# Mutating a minibinder against an aminoglycoside phosphotransferase domain protein

The starting design is a 69-residue helical minibinder. Its first helix lies against an arginine-rich surface of the target, an aminoglycoside phosphotransferase domain-containing protein from Actinomycetes. Its second helix touches a target helix, and its C-terminal end reaches the target's N-terminal region.

Target sequence: MSRPVLAVEASDEVFTAWMRTNLDQAAKRFGLRLAGAPVLGWRLRSIGARADGPDGPRWLRVVSEYPEYAGGDALTGNADASALPLPEIPRVVEVWQWQAEGRVQRAEASTLLPGAVVSTTDVLADDPGLSEDWWTTMRSRLDALRATPTTRVHQGAEAVAARTESMLGAAVRVQRWETVHGDLHWGNLMRPFGILDWELWGRGPAGTDAATLLLCALPVPAVAERVAELFADVLDTDDGRVAQMAVAARMLARIAGGDYPQLAEPVRHHLARLGVRGYR

Starting design: MSEKKRTLKDLVDIFDYYALANADVQSMIVDLPETDGEVDDDAFDDLMDKLDEYFASQGKPDWRKLLYR

Co-folded model of the target and the binder:
Amino acid sequence: MSRPVLAVEASDEVFTAWMRTNLDQAAKRFGLRLAGAPVLGWRLRSIGARADGPDGPRWLRVVSEYPEYAGGDALTGNADASALPLPEIPRVVEVWQWQAEGRVQRAEASTLLPGAVVSTTDVLADDPGLSEDWWTTMRSRLDALRATPTTRVHQGAEAVAARTESMLGAAVRVQRWETVHGDLHWGNLMRPFGILDWELWGRGPAGTDAATLLLCALPVPAVAERVAELFADVLDTDDGRVAQMAVAARMLARIAGGDYPQLAEPVRHHLARLGVRGYR
Amino acid sequence: MSEKKRTLKDLVDIFDYYALANADVQSMIVDLPETDGEVDDDAFDDLMDKLDEYFASQGKPDWRKLLYR
Repeated sequence: MSRPVLAVEASDEVFTAWMRTNLDQAAKRFGLRLAGAPVLGWRLRSIGARADGPDGPRWLRVVSEYPEYAGGDALTGNADASALPLPEIPRVVEVWQWQAEGRVQRAEASTLLPGAVVSTTDVLADDPGLSEDWWTTMRSRLDALRATPTTRVHQGAEAVAARTESMLGAAVRVQRWETVHGDLHWGNLMRPFGILDWELWGRGPAGTDAATLLLCALPVPAVAERVAELFADVLDTDDGRVAQMAVAARMLARIAGGDYPQLAEPVRHHLARLGVRGYR
Repeated sequence: MSEKKRTLKDLVDIFDYYALANADVQSMIVDLPETDGEVDDDAFDDLMDKLDEYFASQGKPDWRKLLYR
């Protein structure tokens, strides 16, 4: 049966079907049997599913990208993260890349963490009731991450300055940089403790991960207060204010585009508490 | 194919993901005129024309393909 020709403007239905064939090919290549419904990622560019193999269960994921954006470390975040000194993260154990339809596909089979995500949404809707051991572990692992050097870049100074100027009315300058996960919202955290989705990690403004946890918890004040307390030494500093402003600017841009309407007032209120003029 | 209207959100997402949100790009976005709290269709079309011109100058004349996937 012939595959459809994949035009740039192909419908979501056609592109999704093509991504499913990519997942099937990767499963065959890795000797895995798909187990469960596939999950499509951001803009349909990735597809993933649980799979069973001779060495245990896997998360099988295929991402597709245009060749000019597939170079360097652009698609290697999860694989590069496997070398981090963090026990509770997925490990990429097998990789396959191929070209088709004018795009590069990268398939990864990863080890599967036990348990369940803390939240089904990026932004908390309810208090998940996390234990003291969970909070202690999270702080310990983020400290280990922040101390680990890398050449990967999550976000550079020019992007931070441009977005804060656009969204907050004043460009913010980052003085201290550290290794960050870069997408550490509540849907990427597991119970028992674990951290998912390492595609974007690298150097970013110091405090980015703590700021993301805080701002994504604002609708649940008890959790937001716990994050603020746990990371007070990170967030209640000049560098921490910069990180909160940088993350807030990204969130306000997404809110303006229609995402997370529930965050609009909480984020603006939080920014008021930080004092806009204090960041010129 | 189902024609989704492309929006400011699509641009923001793509520029953020591909690290295309530099000062030049942001300056084109920041002052868009609005009617009833939404970006004017004409203003958005003008923005897209400016972005076409800008990205062509940067060697990316087919940048719009990123808006689809």

Nothing here is measured in a lab: every structure and every effect is a computed prediction. Each candidate is compared with the template, the best design so far, and mutated positions always belong to the binder.

## A to E at position 21, K to I at 65, R to M at 69

How does this candidate compare with the start? Predicted affinity is lower. E21 gains a salt bridge to target R163, but I65 loses the one to target E68. M69 still packs against target F15, yet gives up the salt bridge to target D12 and hydrogen bonds to the backbone of A10 and S11. Removing positive charge beside these acids plausibly costs more than E21 returns.

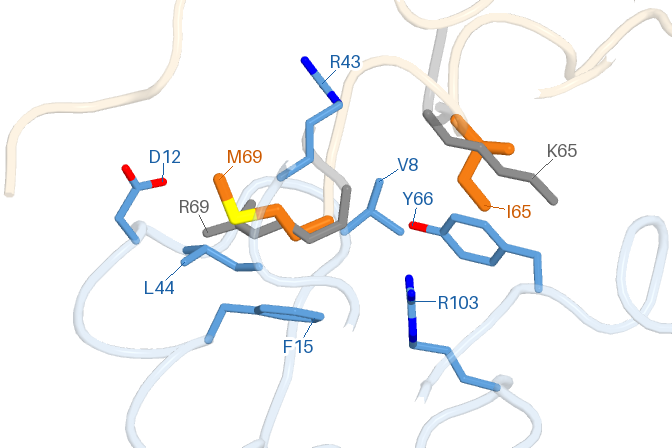
Positions 69 (R to M) and 65 (K to I) near target D12, F15 and Y66, with old side chains gray, new ones orange and target residues blue. Throughout, dashed lines are the polar contacts of just the one model drawn; some don't hold up in repeat predictions, and the text doesn't count them.

## M to Q at position 1, A to Y at 21, R to D at 69

What do these mutations do? They bring a large predicted loss. The candidate has no reliable placement, so contacts cannot explain it. Putting an acid where arginine paired with target D12 is one suspect, and tyrosine's bulk is another.

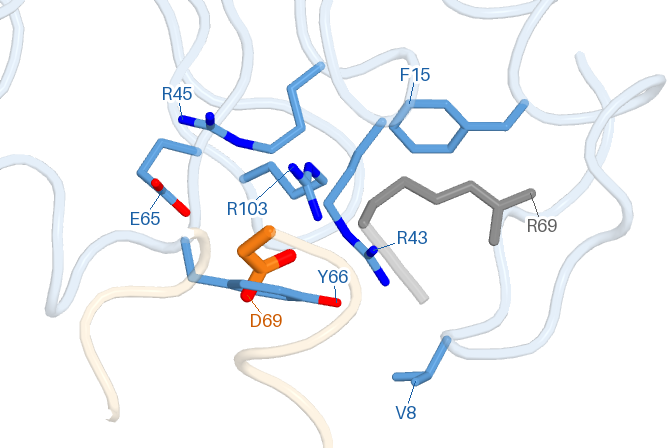
R to D at position 69, overlaid on the template's pose near target F15, R45 and E65.

## Y to L at position 17, L to I at 66, Y to W at 68

What happens when these side chains change shape? The set is predicted to be deleterious. L17 still touches target W42 and R45 but cannot hydrogen-bond to R45. I66 keeps target Y69 and loses Y66, while W68 keeps its partners. Binder K9 also loses its salt bridge to target D259. No single cause is isolated.

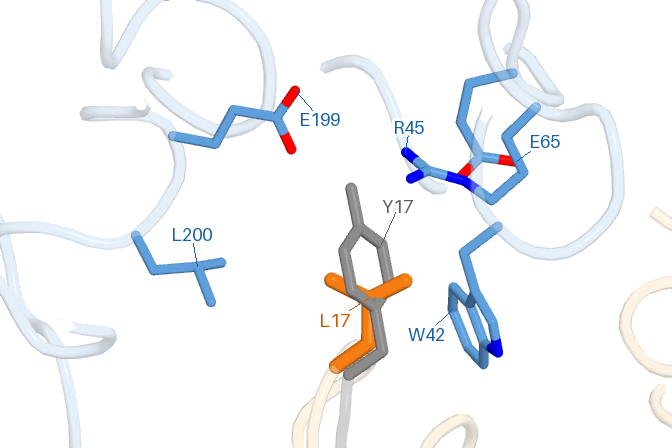
Y to L at position 17, beside target W42 and R45.

## A to D at position 19, S to D at 27, Y to W at 54

How do two added acids and a tryptophan fare? Predicted affinity is much higher, and this candidate becomes the template. None of these positions had a steady contact before. Loop residue D19 now pairs with target R163, packs against Q155 and hydrogen-bonds to the G156 backbone. D27, in the second helix, bonds to target S166 and pairs with R280. W54 stays off the interface. Acids suit these arginines, though the mutations share the credit.

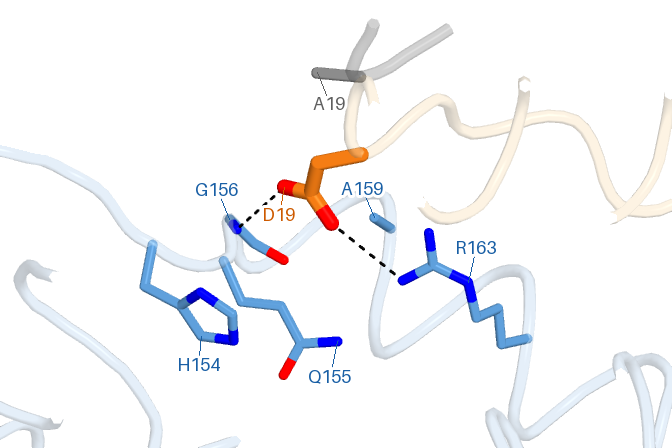
A to D at position 19, among target Q155, G156 and R163.

## V to I at position 30, P to L at 33, P to D at 61

What follows from these replacements? They are predicted to be beneficial, and all three carry forward into the new template. I30 keeps valine's contacts with target M167, A256 and R280 and adds A253. L33 reaches target A256 and G257, where proline had no steady contact, and binder E34 gains a salt bridge to R280. D61 has no steady partner. Fuller coverage of a nonpolar patch probably helps, as may removing proline from a helix.

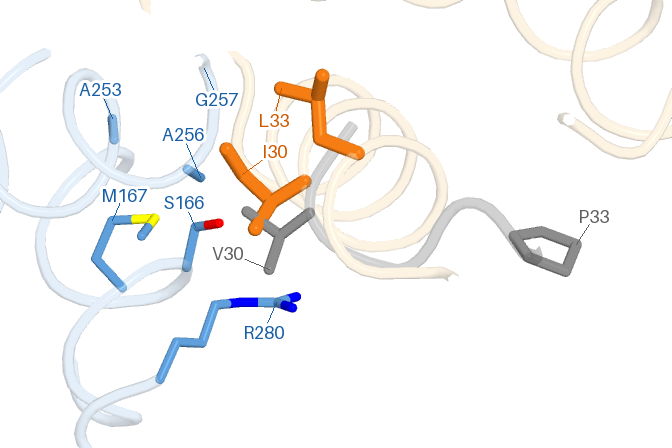
Positions 30 (V to I) and 33 (P to L), facing target M167, A253, A256 and G257.

## D to E at position 13, Y to L at 17, E to M at 34

Where does this candidate land? It is predicted to be neutral, so the template stays. E13 switches its salt bridge from target R254 to R43 and hydrogen-bonds to W42. L17 keeps target W42 but loses L200 and E199, tyrosine's other partners in this template. M34 trades a salt bridge to target R280 for packing against it and A256. Gains and losses may cancel.

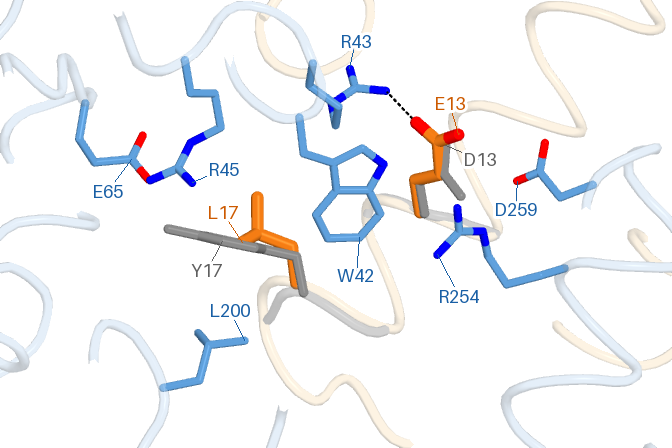
Positions 13 (D to E) and 17 (Y to L), around target W42, R43 and R254.

## Y to N at position 18, A to R at 21, F to W at 55

What is the effect here? Predicted affinity falls sharply. Binder Y18 hydrogen-bonds to target R45 and E65 and packs against Y69, whereas the shorter N18 only grazes Y69. Its neighbor D19 also loses target Q155 and G156. R21 pairs with target E158 and W55 bonds to target Y69, but these apparently cannot replace what the tyrosine supplies.

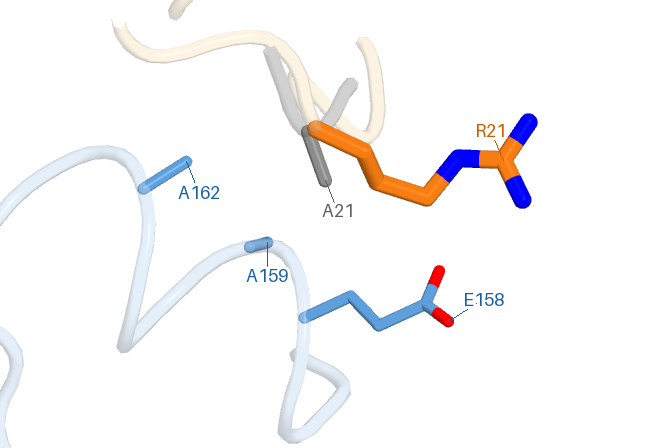
A to R at position 21, near target E158, A159 and A162.

## Y to F at position 17, D to M at 31, K to I at 60

What comes of removing three polar groups? Predicted affinity holds steady. F17 packs against target W42, R45 and L200 without the hydrogen bond to E199. M31 loses a salt bridge to target R280, and I60 mostly withdraws from target Y69. These contacts appear dispensable, perhaps because binder D27 and E34 remain near R280.

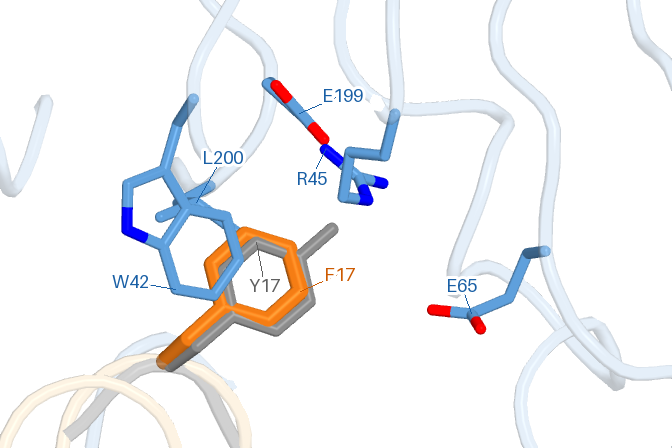
Y to F at position 17, beside target W42, E199 and L200.

## D to A at position 10, E to D at 34, D to E at 62

How do changes to these acids register? There is no predicted gain or loss. A10 gives up the salt bridge to target R43, suggesting that it contributes little. D34 still pairs with target R280, and E62 remains near the like charge of target E68.

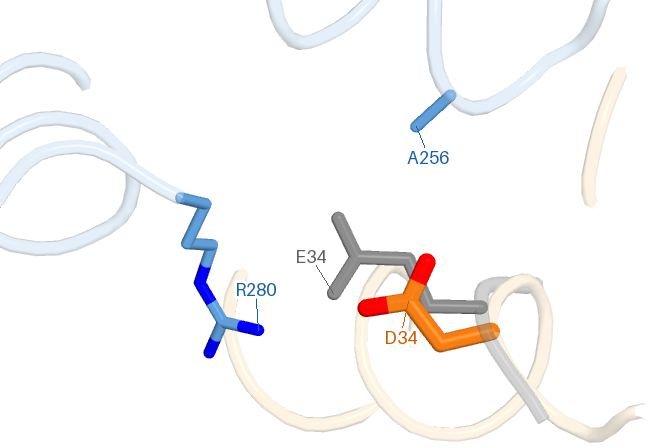
E to D at position 34, near target A256 and R280.

## D to Q at position 16, Y to R at 17, D to Y at 27

Does this set shift predicted affinity? It stays about level. Q16 replaces a salt bridge to target R250 with packing and a bond to its backbone. R17 keeps target W42 and L200 and pairs with E199, though it nears R61's positive charge. Y27 loses target R280 but lies against E165 and S166. The replacement contacts may offset those lost.

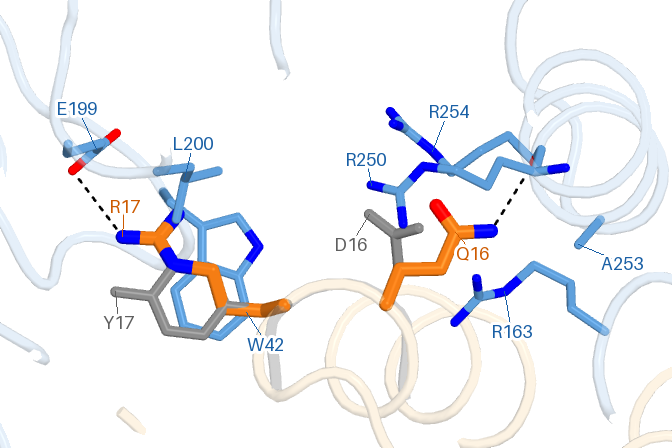
Positions 17 (Y to R) and 16 (D to Q), with target W42, E199 and R250.

## K to R at position 9, V to D at 12, A to V at 23

How does this combination perform? It is predicted to be neutral. R9 preserves the salt bridge to target D259 and adds a bond to the G257 backbone. Binder D12 leaves target A253 and R254 to pair with R163, while V23 adds target S166 to alanine's contacts. The new contacts bring no apparent net benefit.

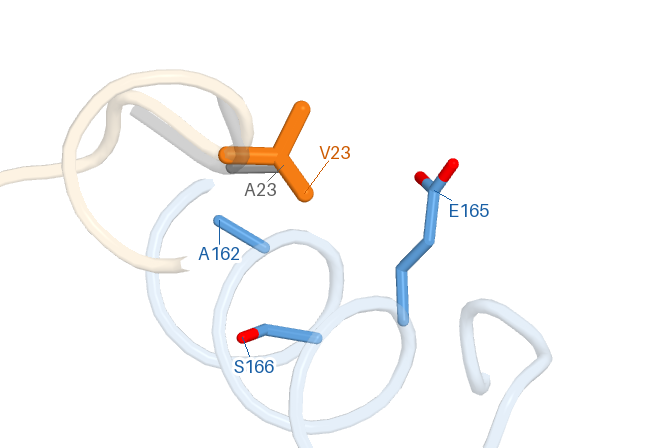
A to V at position 23, against target A162, E165 and S166.

## D to E at position 10, D to S at 27, K to I at 60

What do these substitutions amount to? Predicted affinity barely moves. E10 only brushes target R43, S27 loses the bonds to target S166 and R280, and I60 again draws back from target Y69. Although D27 arrived with a large predicted gain, this template seems not to depend on it.

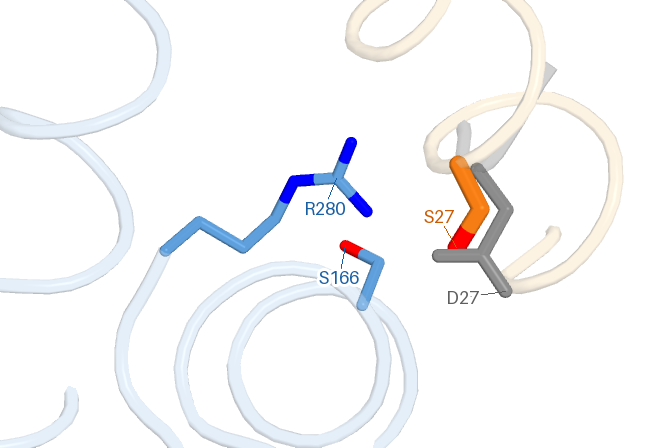
D to S at position 27, near target S166 and R280.

## Y to R at position 18, A to F at 23, K to W at 65

What becomes of this candidate? It is predicted to be strongly deleterious, and no dependable pose emerges to explain why. It removes binder Y18's hydrogen bonds and K65's charge, and puts a ring where a small residue meets the target helix. Any of these could be responsible.

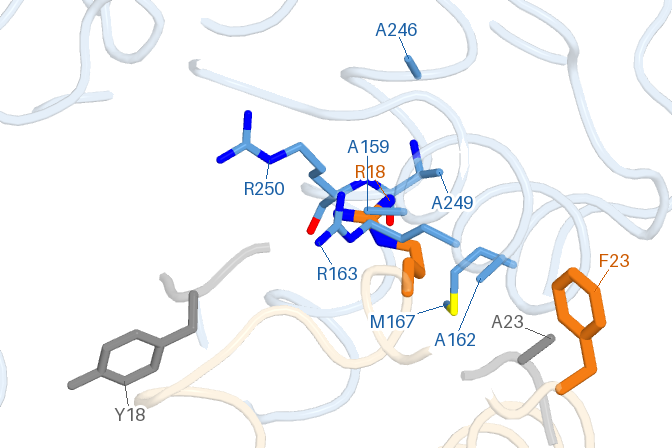
Positions 18 (Y to R) and 23 (A to F), overlaid on the template's pose with target A162, R163 and R250.

## Q to F at position 26, K to F at 60, R to K at 69

How do two rings and a lysine compare with the template? Predicted affinity is similar. F26 packs against target R163, M167 and A253, where glutamine made only glancing contacts, but binder D19 loses its salt bridge to R163. F60 rests against target E68 and Y69. K69 keeps the salt bridge to target D12, unlike the earlier methionine, suggesting that positive charge matters more than arginine itself.

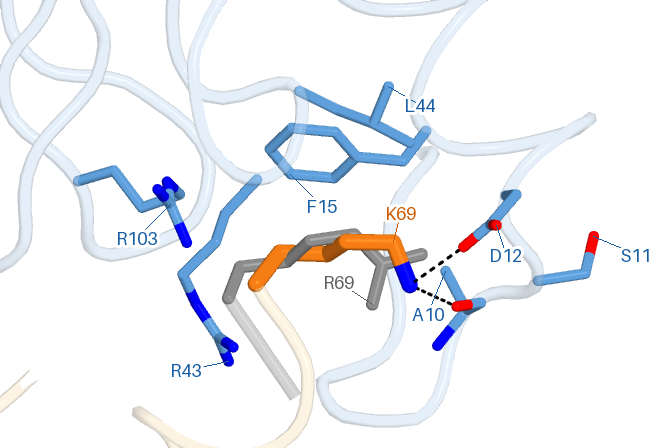
R to K at position 69, among target A10, D12 and F15.

## D to N at position 10, D to N at 19, D to S at 27

What happens with three fewer negative charges? The predicted effect is neutral, despite lost salt bridges to target R43, R163 and R280. N19 still packs against target Q155 and A159, and bonds to the backbone of H154 instead of G156. Fit and hydrogen bonding may therefore matter more than charge at position 19.

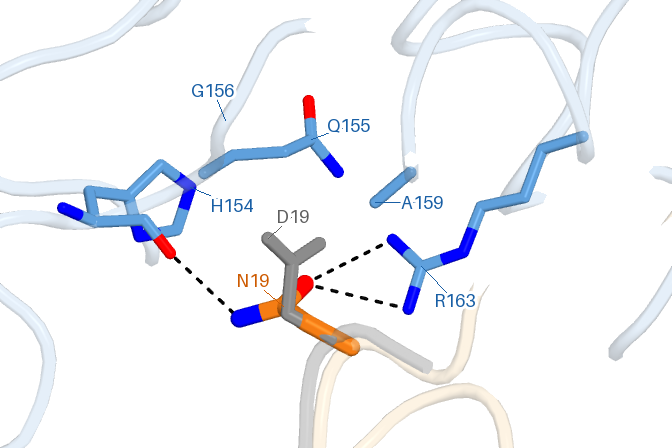
D to N at position 19, beside target H154, Q155 and R163.

## D to K at position 10, Y to F at 17, Q to F at 26

What does a charge reversal do alongside two phenylalanines? Predicted affinity is essentially unchanged. K10 sits near the like charge of target R43, while F17 and F26 repeat their earlier packing, and binder D19 again loses target R163. Either the repulsion is mild or the packing offsets it.

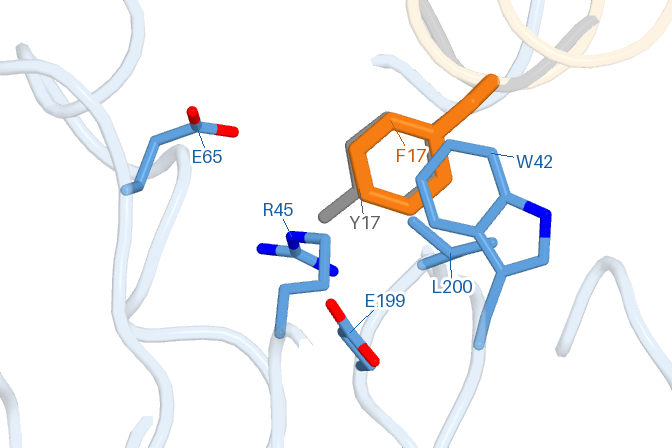
Y to F at position 17, with target W42, R45 and L200.

## The resulting design

The best design is the template that adds I30, L33 and D61 to D19, D27 and W54. Its predicted affinity is far higher than the start's, and its interface is modelled with confidence.

Final design: MSEKKRTLKDLVDIFDYYDLANADVQDMIIDLLETDGEVDDDAFDDLMDKLDEWFASQGKDDWRKLLYR

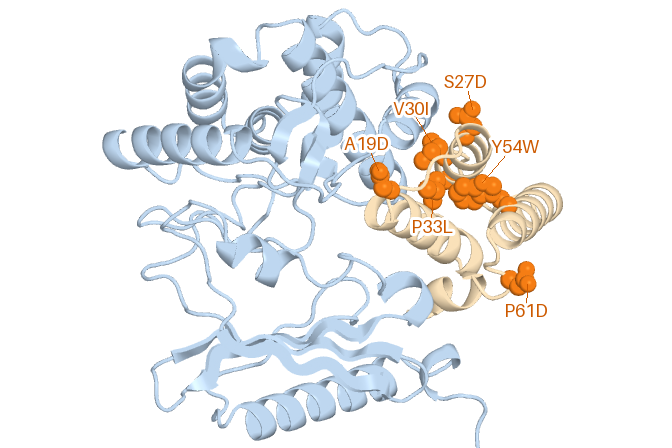
The final complex, with the target pale blue, the binder pale orange and side chains that differ from the start as orange spheres.

## What this target wants from a binder

Because mutations come in groups, each preference is an inference. The predictions favor tyrosine at binder position 18, against target R45, E65 and Y69. They favor positive side chains at 65 and 69, facing target E68 and D12, and aliphatic ones at 30 and 33, covering the patch around target A256. Position 19 suits a short hydrogen-bonding residue, D or N, beside target Q155.

Acids complement the target's arginines, but salt bridges from binder positions 10, 16, 27, 31 and 34 each appear expendable. Position 17 accepts varied side chains that pack against target W42.

The predictions argue against replacing binder Y18 or removing the charge at 65 or 69. Enlarging binder A21 also calls for caution, since every candidate that does so shows a predicted loss, though always alongside one of those other changes.